Nanobody design against a Mor transcription activator domain-containing protein

The site on this target, a Mor transcription activator domain-containing protein from Hyphomicrobiales, posed a problem of mixed chemistry. Leucine, alanine and methionine side chains lay among acidic and basic residues on helices and neighboring loops, so a binder had to cover nonpolar surface while accommodating the charges around it.

Target sequence: MSDELRSAELLHLLGQADFVRLAETYGGRRLYVPASSDDTALAKDLGATAAKKLARRYSGSYIRVPLARELRARQYREAGASNGDIAGRLGITETGVDKLFRRMPDKPVKGSRDPRQTDLFSSN

Starting nanobody sequence: EVQLVESGGGLVQPGRSLTLSCAASGFTVSNRVVGWYRQAPGKQRELVAAIIIGKPAYADSVKGRFTISRDNAKNSIYLQMNSLRPEDTALYYCAASTGPYYTFYWGQGTQVTVSS

Structure prediction before any mutation:
């Protein structure tokens, strides 16, 4: 399975916020998905909901977690991040960030997330 | 109201072609991660093709035979399926991220049966 197809599958399973958190935490690594989602390192890193979804789909398996740099860069830019912020989050140079966006057929619009929508799951 | 409606499935002989269509309403398909999933009897649903930031990706089992495309003017997603095999027999679902909050929706599915 290609990294792109894996990214789409994980995005569809987890939603964008949890997918980005997975990629930020485990990107570029093989991840063992335990059969139980309770009190695991995975649940601590990603939250119980995401860990449960992963366990339901991949229980007892290893998955290669994609870096998903393009999807992450797009999300960060839509949330209003500068090139410097994106570079720091991705662990690449600002020139590398420019190259990522240059290669995108559909460029993201900075700050295009609806500011009136409150994330219902972000109240910690 | 968000809706995805698949069409174009049917019974075909091995080696033939079909084009699946997915009409979206209530949102635009541009800038979305879209895909086609399939589910054969007794198997888990699997992603066979997706468009991710304008780039298509395919499962190894369909690479070279299937082509996903998006027509923004018709607000539709297509799957061209060539050189069909009996193992391609499945219920095919269109899927898309929706809205600015990236919820995910599925169509009802269209059956593809490849048999002699």
């Amino acid at each position: 399975m290609s990294d792109e197809l894996r990214s789409a599958e994980l995005l569809h399973l987890l939603g964008q916020a949890d997918f980005v958190r997975l990629a930020e935490t485990y990107g570029g690594r093989r991840l063992y998905v335990p059969a139980s989602s309770d009190d695991t390192a995975l649940a601590k890193d990603l939250g119980a909901t995401a860990a449960k979804k992963l366990a339901r789909r991949y229980s007892g398996s290893y998955i290669r977690v994609p870096l998903a740099r393009e999807l992450r860069a797009r999300q960060y830019r839509e949330a209003g991040a500068s090139n410097g912020d994106i570079a720091g989050r991705l662990g690449i140079t600002e020139t590398g960030v420019d190259k990522l966006f240059r290669r995108m057929p559909d460029k993201p619009v900075k700050g295009s997330r609806d500011p009136r929508q409150t994330d219902l799951f972000s109240s910690n | 109201e968000v809706q995805l409606v698949e069409s174009g499935g049917g019974l075909v002989q091995p080696g033939r072609s079909l084009t699946l269509s997915c009409a979206a309403s209530g949102f635009t398909v541009s800038n979305r991660v879209v895909g086609w999933y399939r589910q054969a009897p007794g198997k888990q649903r699997e992603l066979v093709a997706a468009i991710i930031i304008g780039k298509p990706a395919y499962a190894d089992s369909v690479k070279g035979r299937f082509t996903i495309s998006r027509d923004n003017a018709k607000n539709s997603i297509y799957l061209q399926m060539n050189s069909l095999r009996p193992e391609d027999t499945a219920l095919y679902y269109c899927a898309a991220s929706t809205g600015p909050y990236y919820t995910f929706y599925w169509g009802q599915g269209t059956q593809v049966t490849v048999s002699s």

Every structure and outcome described here came from computational prediction, and none from an experiment. Residues are numbered sequentially along each chain, without an antibody numbering scheme.

In the starting model, binder V33 of CDR1 and the framework residues Y37 and L47 lay along the target's N-terminal helix, around A8 and H12. In CDR2, I52 and I53 met target L71, and K55 paired with target E70. From CDR3, Y102 touched target Q16 and F104 touched target H12. Each variant was made from, and compared with, the working design, meaning the best one found up to that point.

1. The first variant carried V34N in CDR1, where the valine had no consistent contact with the target. The replacement was computed to be favorable, and it entered the working design. The asparagine only grazed target H12, too little contact to explain the gain.

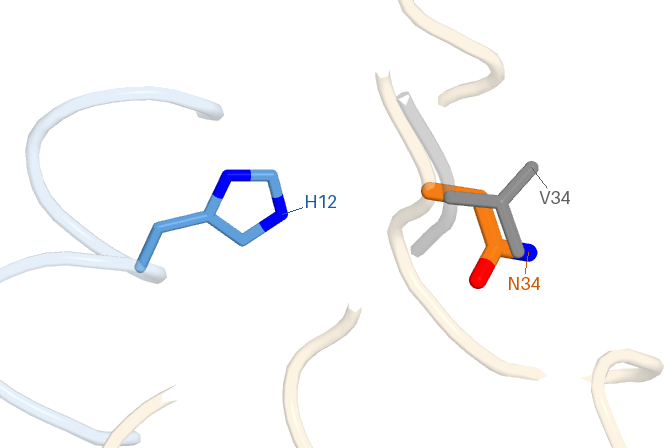
V34N is shown beside target H12, with the old side chain in gray, the new one in orange and the target in blue. Here and below, any dashes link polar atoms that lie close in one sampled model; the description keeps to bonds found in a majority of the models.

2. I52M changed a CDR2 isoleucine that rested against target E4, A8 and L71. This was predicted to diminish binding, so I52 stayed. Methionine kept target A8 and L71 but traded E4 for S7, while the binder shifted and its V33 lost target A8. The compact, branched isoleucine probably fitted this space better than a longer, flexible chain.

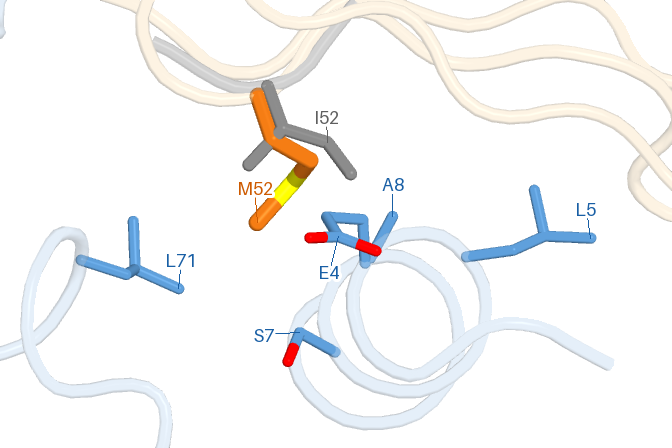
I52M is shown with target E4, L5, S7, A8 and L71.

3. The neighboring binder residue, which sat among target E70, L71, R74 and M104, was changed by I53H. By the model, this variant was far less likely to bind, and it was dropped. Histidine hydrogen-bonded to target R74 and made a backbone bond with target D106, but left E70, L71 and M104. The pose moved, and binder K55 lost its salt bridge. The new polar bonds apparently could not replace the fit of an aliphatic group against leucine, methionine and the carbon stems of charged residues.

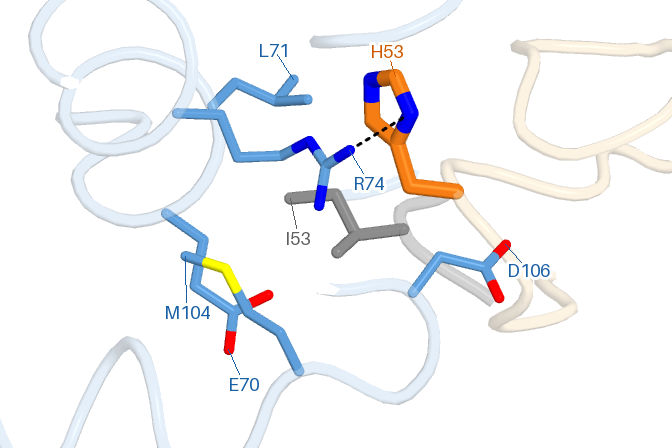
I53H is shown with target E70, L71, R74, M104 and D106.

4. G54H added a side chain to a CDR2 glycine whose backbone hydrogen-bonded to target D106. Predicted binding was essentially unchanged, and the working design kept glycine. Histidine lay against target P105 without that bond, while binder I53 lost target E70 and M104 and binder K55 lost P105. The ring's contact with proline may have offset these losses.

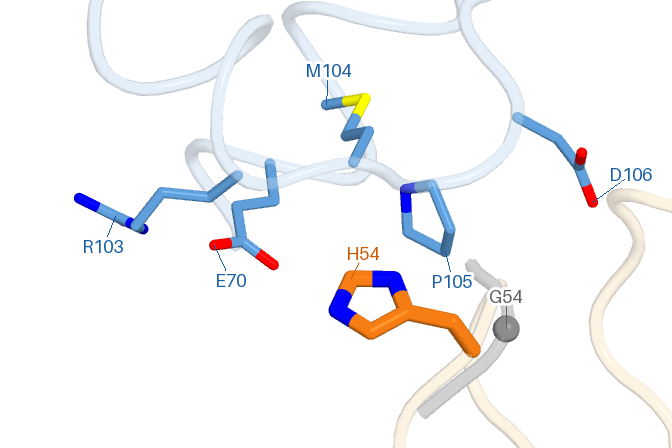
G54H appears with target E70, R103, M104, P105 and D106.

5. This variant combined I53S with P100S. Binder I53 contacted target E70, L71, R74 and M104, whereas P100 in CDR3 just brushed target Q16. The pair was expected to reduce affinity sharply and was not kept. The model could not place the binder reliably, so no new contacts could be read. Losing the isoleucine's nonpolar bulk was a plausible cause, although this variant could not separate the two replacements.

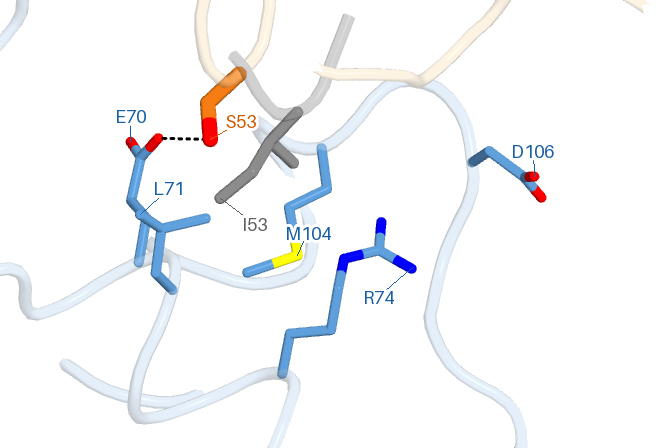
I53S is shown with target E70, L71, R74, M104 and D106.

6. I53L was paired with A57D, altering the same isoleucine and a CDR2 alanine that touched target L5. The combination was computed to be strongly unfavorable and was set aside. Again, no dependable pose emerged. Leucine's different branching may have fitted poorly, or aspartate may have put a charge against a nonpolar neighbor, but neither was tested alone.

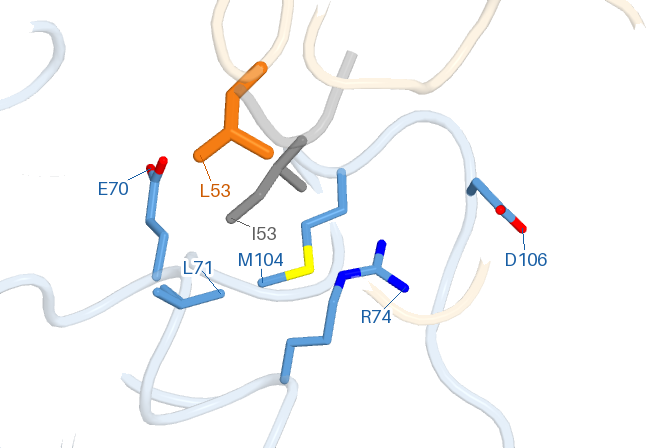
I53L is shown with target E70, L71, R74, M104 and D106.

7. K55Q removed the charge from a CDR2 lysine that formed a salt bridge with target E70 and leaned on target P105. The variant was about as likely to bind, by the model, and lysine remained. Glutamine held on to P105 in a shifted pose with no salt bridge, suggesting that the lysine's ion pair gave little net benefit.

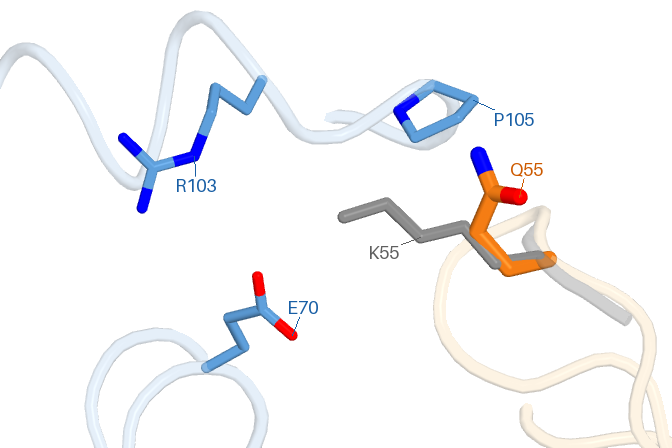
K55Q appears with target E70, R103 and P105.

8. G54V returned to the binder glycine whose backbone bonded to target D106. It was predicted to diminish binding and was not adopted. Like histidine, valine touched target P105 and gave up the backbone bond. This time the binder also moved, losing the hydrogen bond from its N31 to target R74 and the salt bridge from its framework R70 to target D106. That wider disturbance may explain why valine fared worse than histidine.

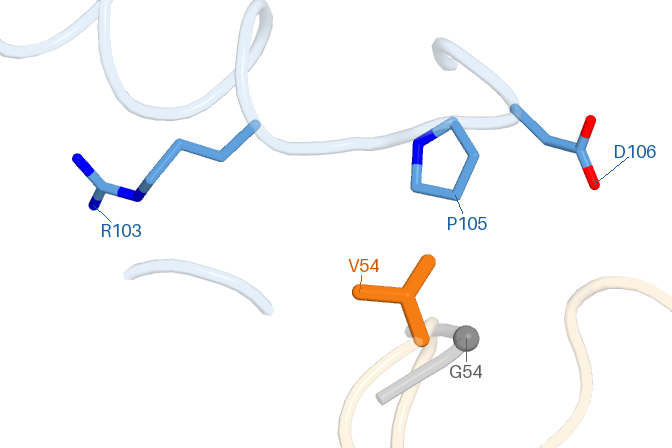
G54V is shown with target R103, P105 and D106.

9. A50W put tryptophan in place of a CDR2 alanine in faint contact with target L5 and A8. A large reduction in affinity was expected, and alanine was retained. The variant had no trustworthy modelled pose. Most likely the space between this position and the target helix was too narrow for an indole ring.

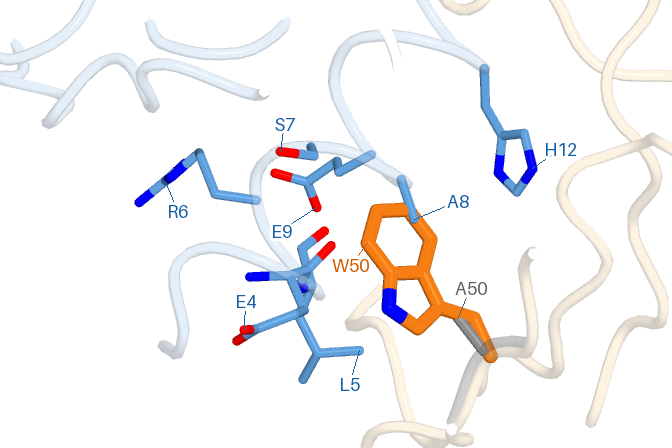
A50W, laid onto the earlier design's pose, is shown with target E4 through E9 and H12.

10. V33F enlarged a CDR1 valine that nestled against target A8, L11 and H12 and hydrogen-bonded to H12 through its backbone. The change was computed to be unfavorable, leaving the working design as it was. Phenylalanine kept only target A8. Binder N31 also lost its bond to target R74, and binder R32 came close to that like-charged arginine. The ring was probably too bulky to sit against the helix as valine had.

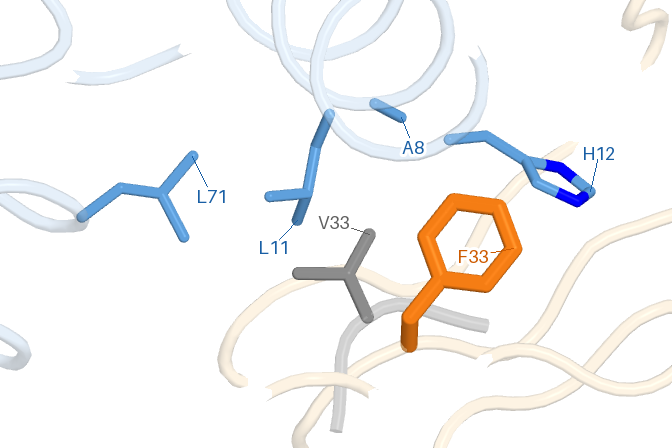
V33F is shown with target A8, L11, H12 and L71.

11. In CDR3, T103E replaced a threonine that made no persistent contact with the target. It was predicted to boost binding and joined V34N in the working design. The glutamate had no stable partner either, although binder I53 gained a contact with target D106. An effect on loop shape or longer-range electrostatics was possible, but the contacts did not establish a cause.

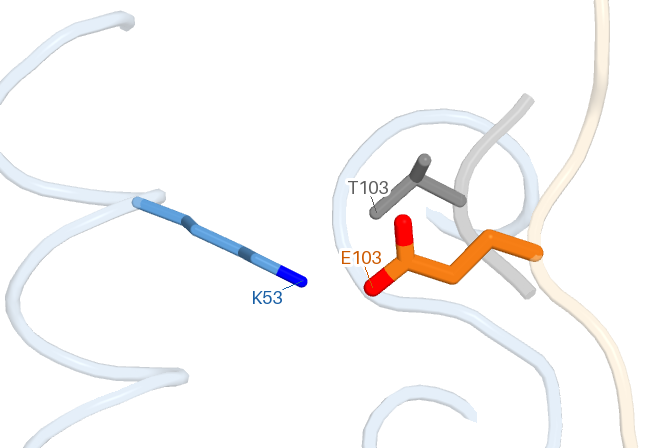
T103E is shown with target K53.

12. P100S was next made alone, at the CDR3 proline that lightly touched target Q16. The model made this variant less likely to bind, and proline stayed. Serine met target Q117 in a shifted pose, and binder Y101 reached target L71 and R74. Meanwhile binder V33 lost target A8 and L11 and its backbone bond to H12. Proline's rigidity may have held CDR3 in a shape that let CDR1 settle on the helix.

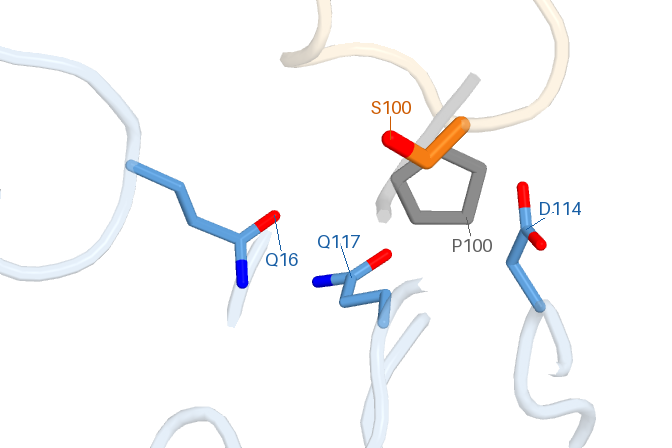
P100S is shown with target Q16, D114 and Q117, with the old binder laid onto the new pose.

13. G54L placed leucine at the CDR2 glycine that bonded to target D106. It was expected to reduce affinity and was discarded. Leucine reached target E70, R103 and M104, but the backbone bond disappeared and the pose changed. Binder K55 switched its salt bridge from target E70 to E4, and binder N31 lost its bond to target R74. As with valine, the added packing seemed not to repay the displacement of neighboring residues.

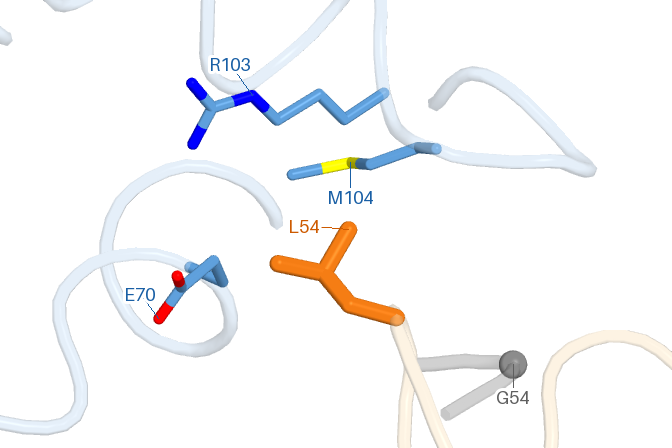
G54L is shown with target E70, R103 and M104, with the old binder laid onto the new pose.

14. V33N introduced an amide at the CDR1 valine lying on target A8, L11 and H12. The replacement was computed to be highly unfavorable and was not carried forward. Asparagine barely reached target L11 and lacked the backbone bond to H12. The binder shifted, with its N31 losing the bond to target R74 and its I52 losing target E4. A polar amide was probably a poor match for the alanine and leucine surface, which offered little in exchange for the water it would shed.

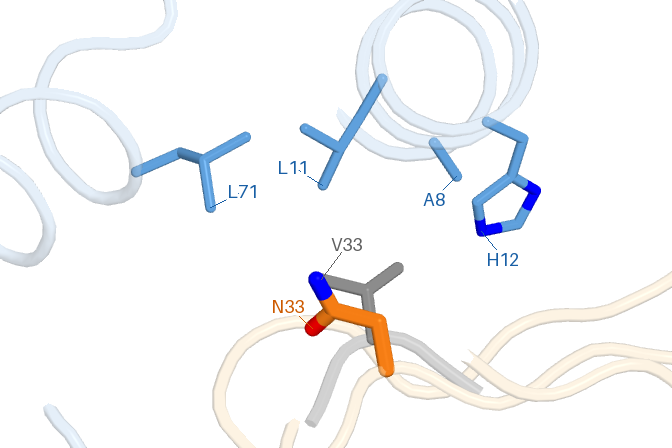
V33N appears with target A8, L11, H12 and L71.

15. K55R and F104I were made together. The CDR2 lysine paired with target E70 and touched P105, and the CDR3 phenylalanine rested on target H12. The pair was expected to enhance affinity, and both entered the working design. Arginine kept the lysine's contacts and added a hydrogen bond to the backbone of target R103, while isoleucine touched target G15 as well as H12. Binder V33 stopped packing against H12, though its backbone bond survived, and binder I53 lost target D106. The guanidinium's extra bond, the isoleucine's fit on the helix, or both could have produced the gain.

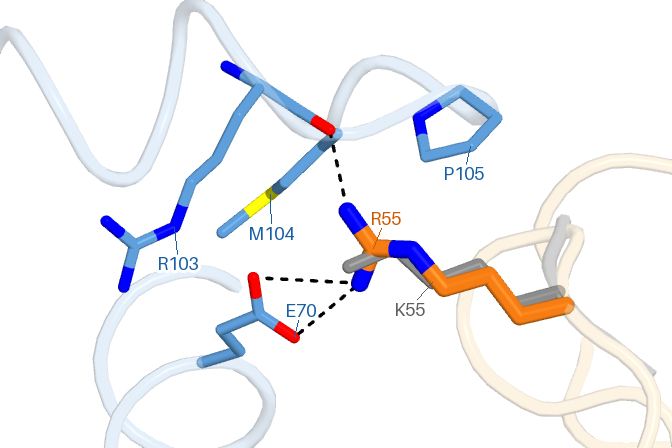
K55R is shown with target E70, R103, M104 and P105.

16. V33L lengthened the CDR1 valine, which now contacted target A8 and L11 and bonded to H12 through its backbone. This was predicted to diminish binding, so valine was kept. Leucine touched target A8, L11 and H12, but the backbone bond was absent, as it had been with phenylalanine and asparagine. Valine seemed to have the size and shape that allowed both nonpolar packing and a close backbone approach.

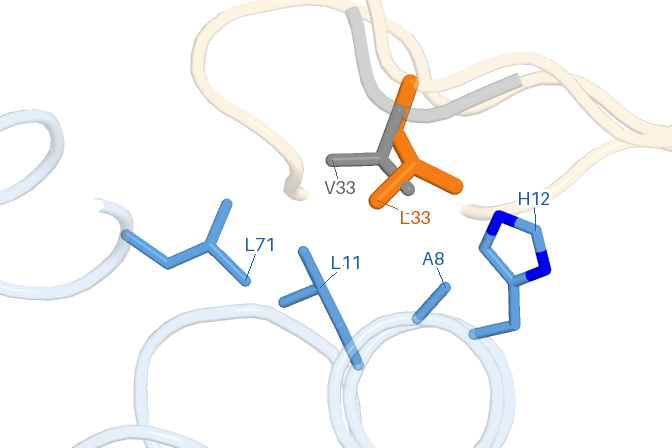
V33L is shown with target A8, L11, H12 and L71.

The best design overall was variant 15, carrying V34N, K55R, T103E and F104I. By the model, it was far more likely to bind than the starting nanobody, and its interface was predicted with confidence.

Final nanobody sequence: EVQLVESGGGLVQPGRSLTLSCAASGFTVSNRVNGWYRQAPGKQRELVAAIIIGRPAYADSVKGRFTISRDNAKNSIYLQMNSLRPEDTALYYCAASTGPYYEIYWGQGTQVTVSS

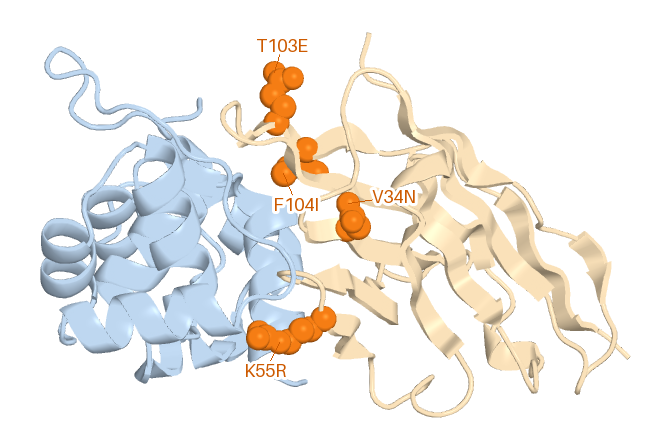
The whole final complex is shown with the target in pale blue, the binder in pale orange and the side chains that differ from the start as orange spheres.

The predictions favored a binder that set compact aliphatic side chains on the target's nonpolar surface: V33 on target A8 and L11, I52 between target E4, A8 and L71, and I53 among target E70, L71, R74 and M104. Binder L47 and A57 covered target L5, and binder Y37 and I104 met target H12. Polar links surrounded this packing, from binder R55 to target E70 and the R103 backbone, from binder G54 and R70 to target D106, and from binder Q44 to target R57. Binder position 55 tolerated a neutral glutamine, and arginine there was tested only together with I104. N34 and E103 in the binder were also favored, for reasons their contacts left unclear.

The predictions weighed against larger or polar side chains at binder position 33, methionine at 52, histidine at 53, tryptophan at 50 and serine in place of P100. Serine and leucine at 53 also fared badly, though each came with a second replacement. At 54, glycine or histidine was preferred to valine or leucine. Overall, the model favored keeping CDR1 and CDR2 seated as they were, since no variant that shifted the pose improved predicted binding, whatever new contacts it made.